# Substitutions in a minibinder against a Pedobacter DUF1801 protein

The target is a DUF1801 domain-containing protein from an unclassified Pedobacter, and the sequence may cover only one domain of it.

Target sequence: MKTDLVEIFQTLKASLYSYQTRGYSVHRDSDTAYELYSEKNRMFNGKEITEFFFSGLYVEDGKVMLKFNATDFKPTDQDLVVFDDHTRGFVLANLDKKKQQDIATFVEIVHAHFKKNKWV

Starting binder: MSIEEVVEELIDIWDNGIENFFKIVEILEGLSDEELDEILRRLKDRGLNSIYQVIKMLVEIVRRKRRRREERQQ

Structure prediction before any mutation:
Amino acid sequence: MKTDLVEIFQTLKASLYSYQTRGYSVHRDSDTAYELYSEKNRMFNGKEITEFFFSGLYVEDGKVMLKFNATDFKPTDQDLVVFDDHTRGFVLANLDKKKQQDIATFVEIVHAHFKKNKWV
Amino acid sequence: MSIEEVVEELIDIWDNGIENFFKIVEILEGLSDEELDEILRRLKDRGLNSIYQVIKMLVEIVRRKRRRREERQQ
Repeated sequence: MKTDLVEIFQTLKASLYSYQTRGYSVHRDSDTAYELYSEKNRMFNGKEITEFFFSGLYVEDGKVMLKFNATDFKPTDQDLVVFDDHTRGFVLANLDKKKQQDIATFVEIVHAHFKKNKWV
Repeated sequence: MSIEEVVEELIDIWDNGIENFFKIVEILEGLSDEELDEILRRLKDRGLNSIYQVIKMLVEIVRRKRRRREERQQ
């Protein structure tokens, strides 16, 4: 069965769209990428920061990648893909109910973490 | 469930964040093309631009799924 990456990407983009009214701005918006950054000006590690990555959604290598900024994030027991030291998320070839639930849960956890740290 | 009741349910889910987002997809998949058009019209008429844009995106996905299913039957 062929994976419909357009369906997965557009569904997940729609799910993130509301965060544009919750303190994030769109830095990329194309057929293959959708990125949200915090607009809030803040101090981080003693430096003033005017942009702070929240989430990115990408089509790459026959899969959809959904990334989140996990800086200072406490480890969880969720099965997350590790993209680098500060980036966690999902690599998807399909979007079944389990993945839908896991994604919904994690997005709110990251957003709550941003709010707690006043990054939004 | 009436069209107005569906509109109100979509708005309620929207206000409660992403947690119930995928339920919106299920609701829309259960509606006819005519009902989908009416939902979009009512959201636009209420001036609810953010939810309107999201529901429009999801309606396009639902219609894409329906077209692919019909093509498979040919």

All structures here are predictions, and every binding outcome is computed from their interfaces rather than measured.

## Design 1: G17V + K65R

The starting binder is the first reference. Its loop residue Gly17 grazes target Arg22, while Lys65, in helix 4, forms a salt bridge with target Glu7. In simulations of the complex, G17V + K65R is predicted to bind far less favorably than the reference. No reliable pose emerges. Valine may strain a loop that needs glycine's flexibility, but the two effects cannot be separated.

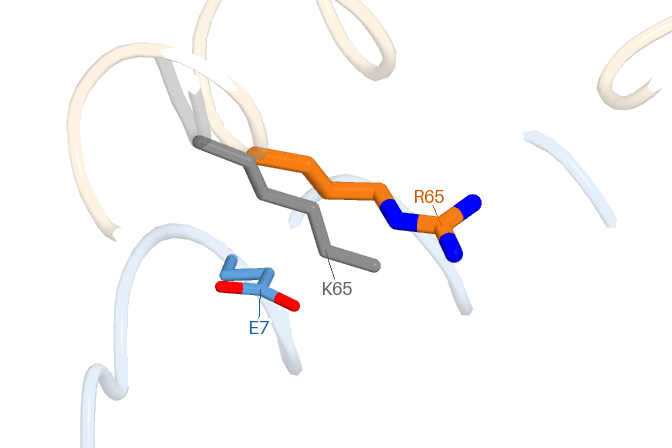
K65R near target Glu7, overlaid on the reference pose, with the old side chain gray, the new one orange and target residues blue. Each close-up shows one of several predicted models, with close polar atoms joined by dashes; a bond that most other predictions lack is treated as absent in the text.

## Design 2: E26M + R64N

Binder Glu26, in helix 2, pairs with target Lys97. Arg64, in helix 4, pairs with target Asp4 and rests against Val6. With E26M + R64N, the predicted interaction is severely undermined. The binder's placement becomes uncertain. Both replacements are neutral, so lost charge pairing is a plausible cause, though either could dominate.

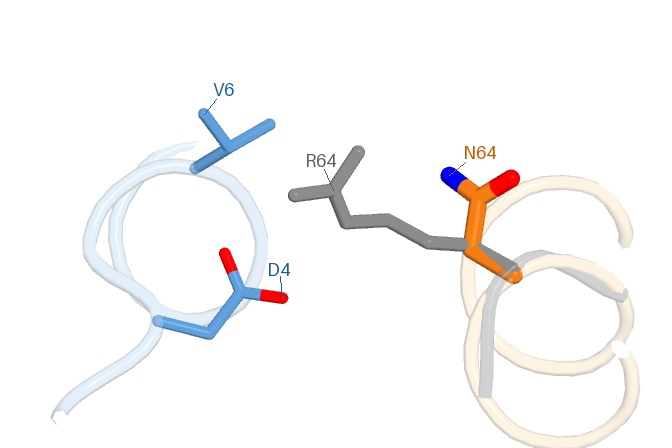
R64N overlaid on the reference pose, beside target Asp4 and Val6.

## Design 3: E19L + F22L

Binder Glu19 lies in a loop and just brushes target Ala104. Phe22, in helix 2, lies against target Thr11, Leu12 and Gln100. E19L + F22L is expected to weaken binding greatly. The model finds no dependable arrangement. Losing the aromatic ring is the likelier cause, given its broader contacts, but it is not tested alone.

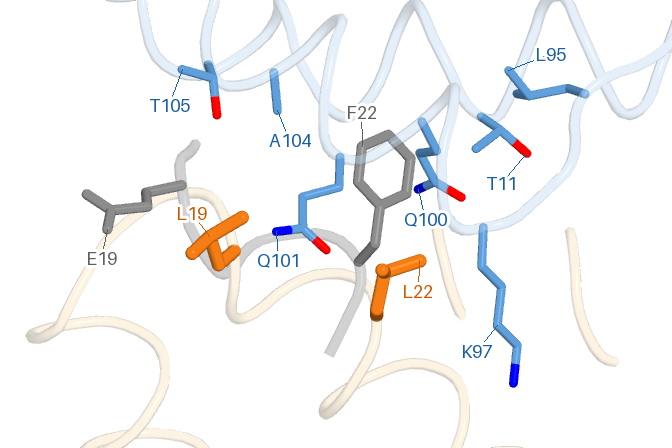
E19L + F22L, with target residues including Thr11, Gln100 and Ala104.

## Design 4: V54A

Val54, in the binder's helix 4, touches target Tyr17. V54A is probably a wash for predicted binding, and the reference stays. Alanine keeps the Tyr17 contact and adds Ala14. Elsewhere, binder Trp14 reaches target Tyr17, and Ile61 and Arg64 reach Glu7, while Arg68 stops packing against Asp4. A smaller side chain seems to allow some resettling without net benefit.

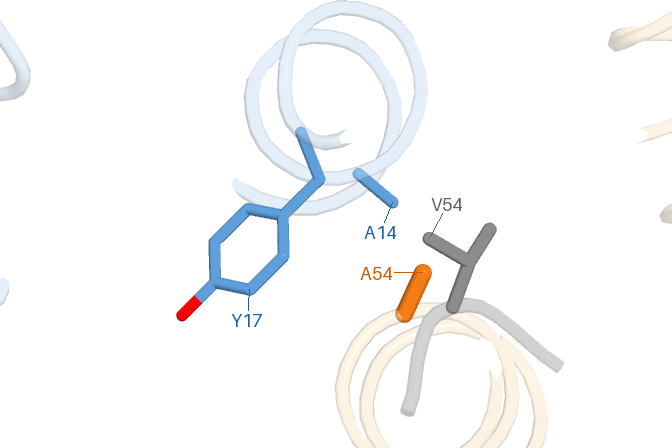
V54A beside target Ala14 and Tyr17.

## Design 5: F21W

Phe21, in the binder's helix 2, covers target Ala14 and Ser15. The F21W complex is modelled as far less favorable than the reference. It has no well-defined pose. These small target residues let a ring lie close to the helix backbone, and the larger indole probably cannot reproduce that fit.

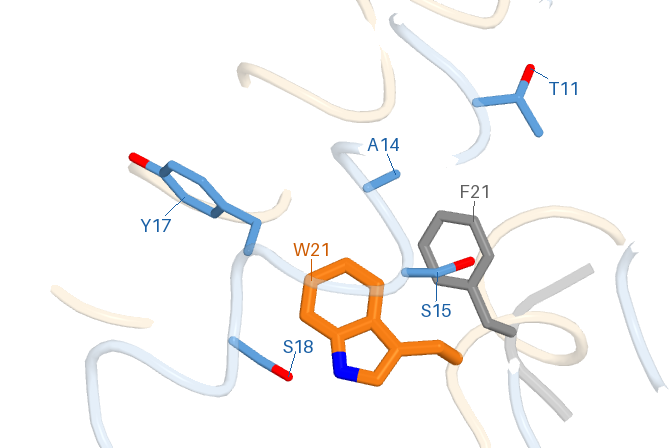
F21W with target Ala14, Ser15 and their neighbors.

## Design 6: M57L

From helix 4, binder Met57 spans target Lys13, Ala14 and Tyr17. M57L undermines the predicted interaction. Leucine gives up those contacts and only skims target Gln10. Although similarly hydrophobic, it is shorter and branched, and apparently cannot follow the surface as flexible methionine does.

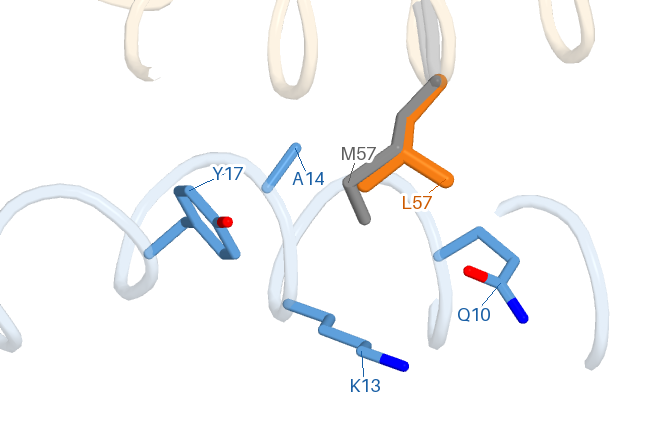
M57L among target Gln10, Lys13, Ala14 and Tyr17.

## Design 7: F21L + F22H

The binder's adjacent phenylalanines together cover target Thr11, Leu12, Ala14, Ser15 and Gln100. F21L + F22H is expected to weaken binding sharply. No credible docking remains. One substitution removes a flat ring and the other makes a ring smaller and polar, so either could disrupt this nonpolar patch.

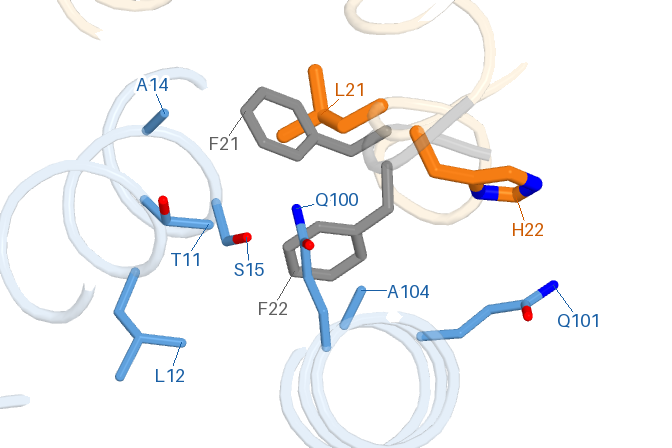
F21L + F22H, with target residues including Thr11, Leu12, Ala14, Ser15 and Gln100.

## Design 8: I61W

Binder Ile61, in helix 4, sits against target Gln10 and Thr11. For I61W, the prediction is a large impairment. The model cannot place the binder with confidence. Tryptophan probably needs more room than exists between the two helices.

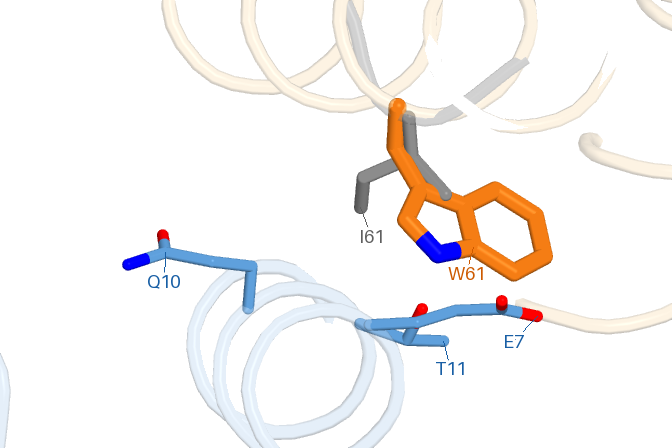
I61W overlaid on the reference pose, near target Glu7, Gln10 and Thr11.

## Design 9: V54F

Binder Val54 is still in place against target Tyr17. The V54F variant is computed to bind much less favorably than the reference. The complex has no trustworthy pose. Since alanine is tolerated here, the problem is probably bulk, with the phenyl ring crowding the tyrosine instead of stacking on it.

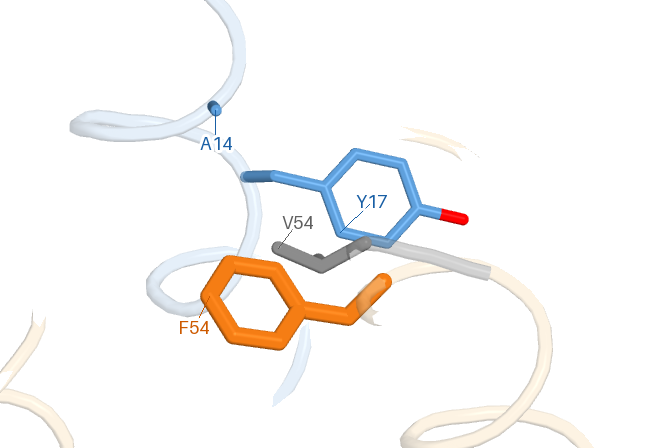
V54F beside target Ala14 and Tyr17.

## Design 10: W14F

Trp14, in the binder's helix 1, rests on target Ser18. W14F reinforces the modelled interaction, and this design becomes the reference. Phenylalanine keeps the same contact, so the contacts do not explain the gain. A smaller nonpolar side chain may simply fit more easily.

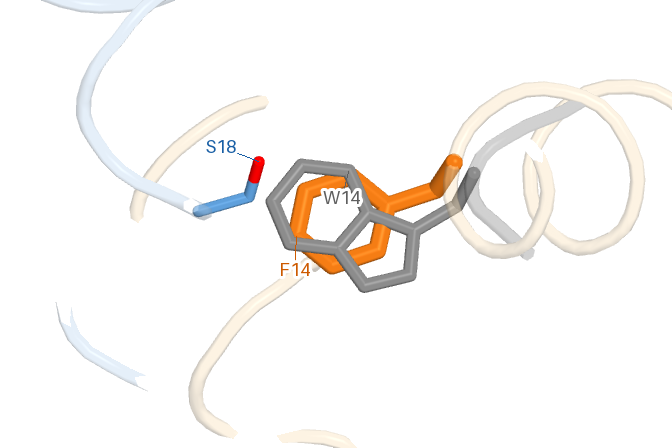
W14F next to target Ser18.

## Design 11: F14R

The binder's newly installed Phe14 lies against target Ser18. F14R is expected to weaken binding substantially, so phenylalanine stays. No convincing pose is found. Arginine brings a positive charge near target Arg22 and removes a hydrophobic side chain, either of which might destabilize the arrangement.

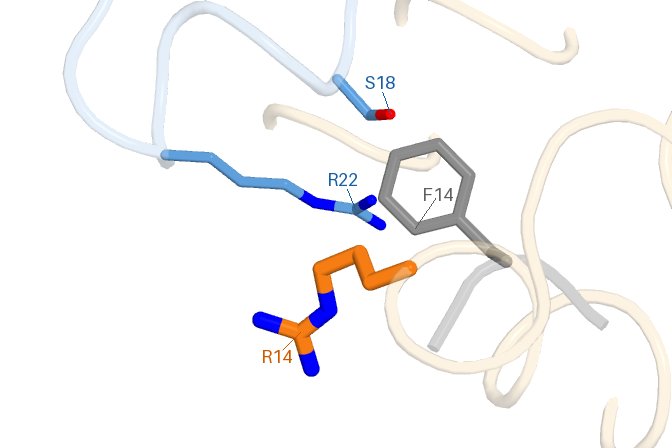
F14R overlaid on the reference pose, near target Ser18 and Arg22.

## Design 12: F21H

Binder Phe21 sits over target Ala14 and Ser15. The forecast for F21H is a severe impairment. The binding geometry is left unresolved. With both a larger ring and a smaller polar one disfavored, the site seems to need phenylalanine's particular size and nonpolar face.

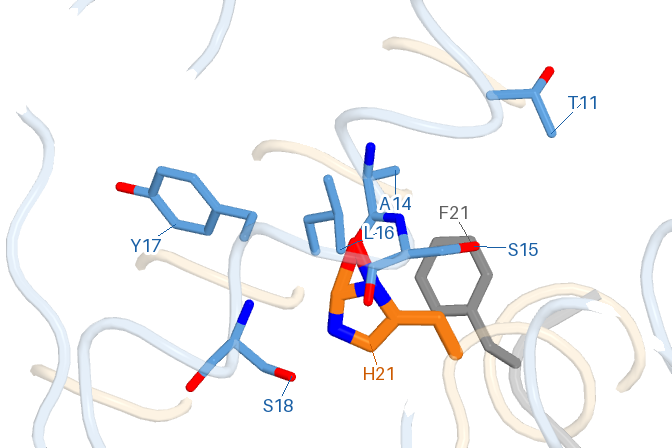
F21H with target Ala14, Ser15 and surrounding residues.

## Design 13: I61V

Binder Ile61 contacts target Gln10 and Thr11. In the simulated complex, I61V is predicted to bind far more favorably than the reference, which it now replaces. Valine touches target Glu7 and Gln10, and binder Leu58 picks up Thr11. Target Glu7 gains a salt bridge to binder Arg68 and loses the one to Lys65.

Removing a methyl group probably lets helix 4 seat better. Together with the tryptophan result, this suggests a tight space at position 61.

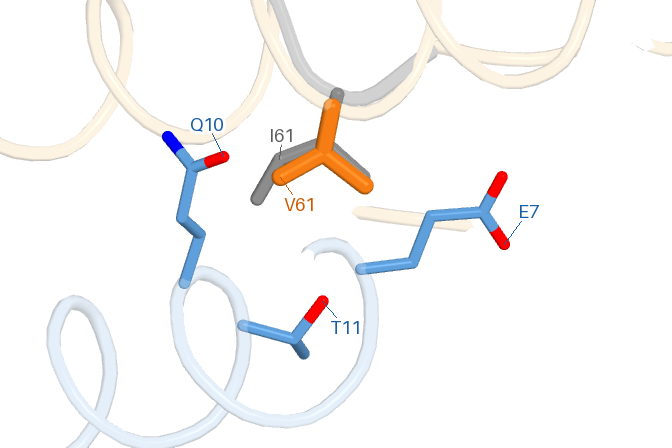
I61V among target Glu7, Gln10 and Thr11.

## Design 14: L58A

Leu58, in the binder's helix 4, now touches target Thr11 and Ala14. With L58A, the computed interaction is badly undermined. Alanine makes no lasting target contact. Binder Val61 reaches Thr11, but Phe14 loses target Ser18, Ile18 loses Glu108 and Phe22 loses Leu12. These scattered losses suggest that leucine's bulk helps position the whole binding face.

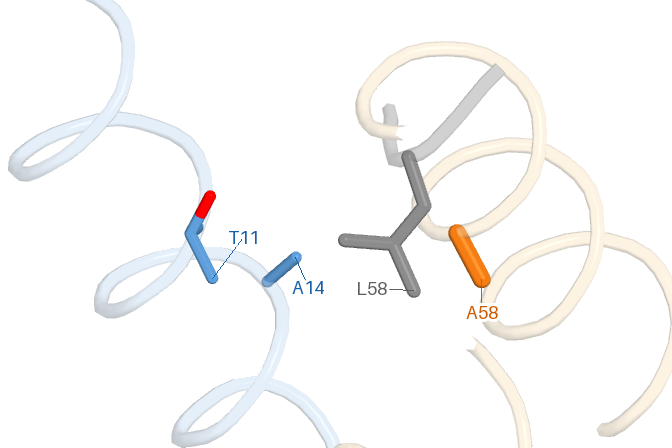
L58A opposite target Thr11 and Ala14.

## Design 15: L58I

The reference retains Leu58 against target Thr11 and Ala14. L58I is expected to leave binding about as is, and it is not carried forward. Isoleucine preserves both contacts. Set beside alanine, this implies that hydrophobic volume matters more here than the position of the branch.

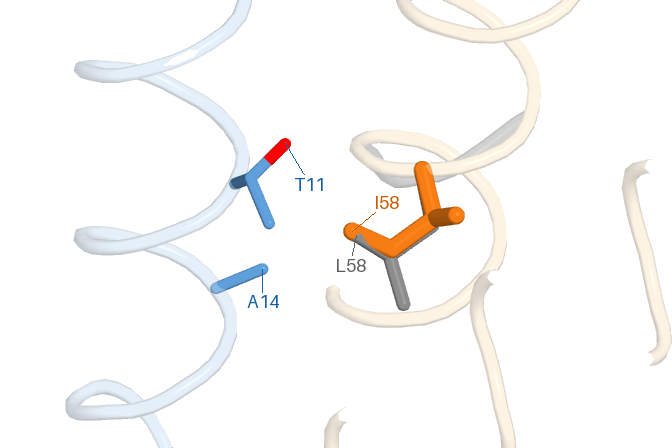
L58I opposite target Thr11 and Ala14.

## Design 16: K65R

Binder Lys65 now lies against target Glu7 without forming a salt bridge. K65R on its own is a probable impairment to predicted binding. Arg65 does bridge to Glu7, but binder Arg68 loses its own bridge to that residue. The arginines may compete for one carboxylate, with the new pairing a poor exchange for the old.

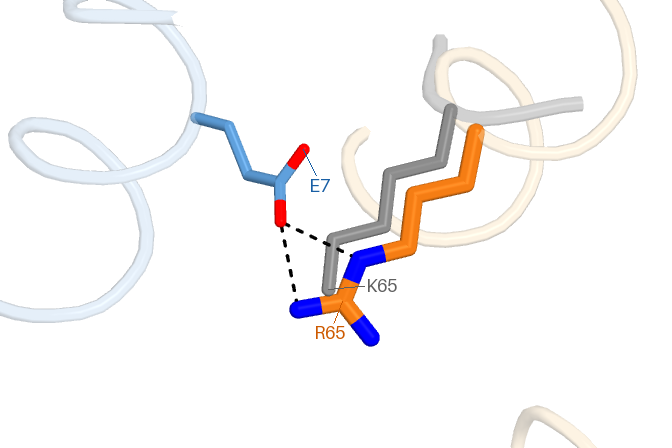
K65R beside target Glu7.

## Design 17: F14V + R69E

Binder Phe14 rests on target Ser18, while Arg69, in helix 4, has only a glancing contact with target Met1. The F14V + R69E variant is predicted to bind more favorably than the reference, and both substitutions are carried forward. Val14 lightly brushes target Ser18 and Arg22, and Glu69 has no persistent target contact.

The contacts offer no clear explanation. Less bulk at position 14 could help, as could an acidic residue in the binder's very basic tail, but neither substitution can be credited alone.

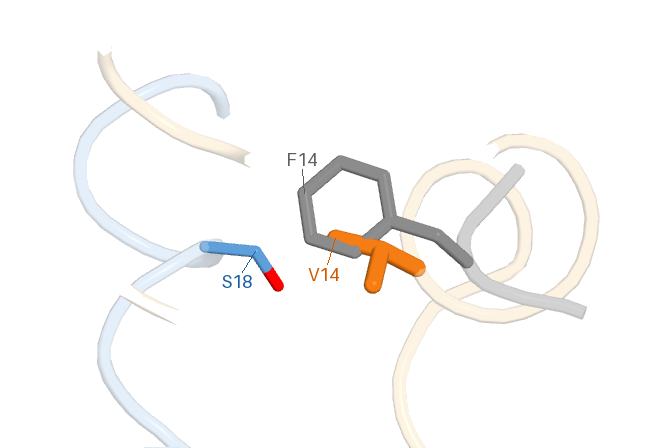
F14V near target Ser18.

## Design 18: M57I

In the current reference, binder Met57 lies across target Gln10, Lys13, Ala14 and Tyr17, with a backbone hydrogen bond to Gln10. M57I undermines the predicted interaction, so methionine stays. Isoleucine keeps only the packing against Gln10 and Ala14, and binder Glu60 also loses its hydrogen bond to Gln10. As with leucine, a branched side chain seems to lack the necessary reach.

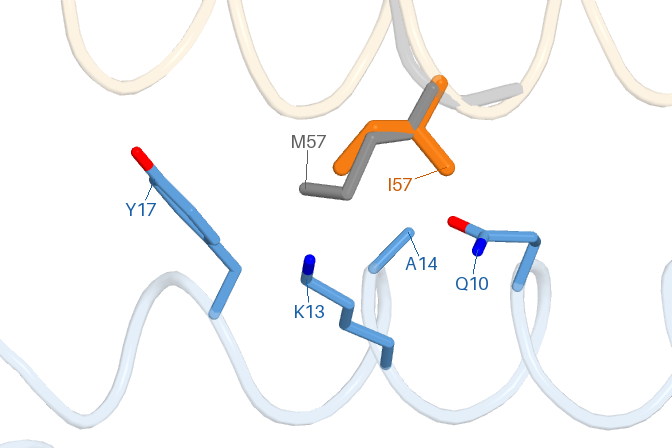
M57I among target Gln10, Lys13, Ala14 and Tyr17.

## The resulting binder

Design 17 is the best overall, differing from the start by W14V + I61V + R69E. It is predicted to bind far more favorably than the starting binder, through a confidently modelled interface.

Final sequence: MSIEEVVEELIDIVDNGIENFFKIVEILEGLSDEELDEILRRLKDRGLNSIYQVIKMLVEVVRRKRRREEERQQ

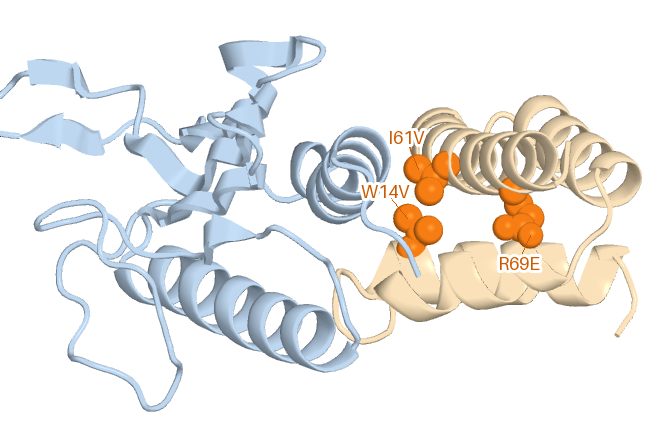
The whole final complex, with the target pale blue, the binder pale orange and the side chains that differ from the start as orange spheres.

## What the predictions favor on this target

The predictions favor a close, largely nonpolar fit along the target helix from Glu7 to Tyr17. Binder Phe21 covers target Ala14 and Ser15, and neither tryptophan nor histidine replaces it. Binder Phe22 meets Thr11, Leu12, Ser15 and Gln100, and is best retained, although it is only changed in pairs. Binder Ile18, never varied, links target Ser15 to Ala104, Val107 and Glu108.

Along the binder's helix 4, each position has its own size preference. Position 54 takes valine or alanine beside target Tyr17. Position 57 favors long, unbranched methionine, and position 58 needs the volume of leucine or isoleucine. Position 61 does best with valine, which gives the largest predicted gain. In helix 1, position 14 favors a nonpolar residue smaller than tryptophan.

Polar contacts frame this core. Binder Glu26 pairs with target Lys97, Arg64 with Asp4, and Arg68 with Asp4 and Glu7, while Glu60 hydrogen-bonds to Gln10. These appear worth keeping, though none is changed individually.

The predictions argue against aromatic bulk at binder positions 54 and 61, leucine or isoleucine at 57, alanine at 58, and arginine at 14 or 65.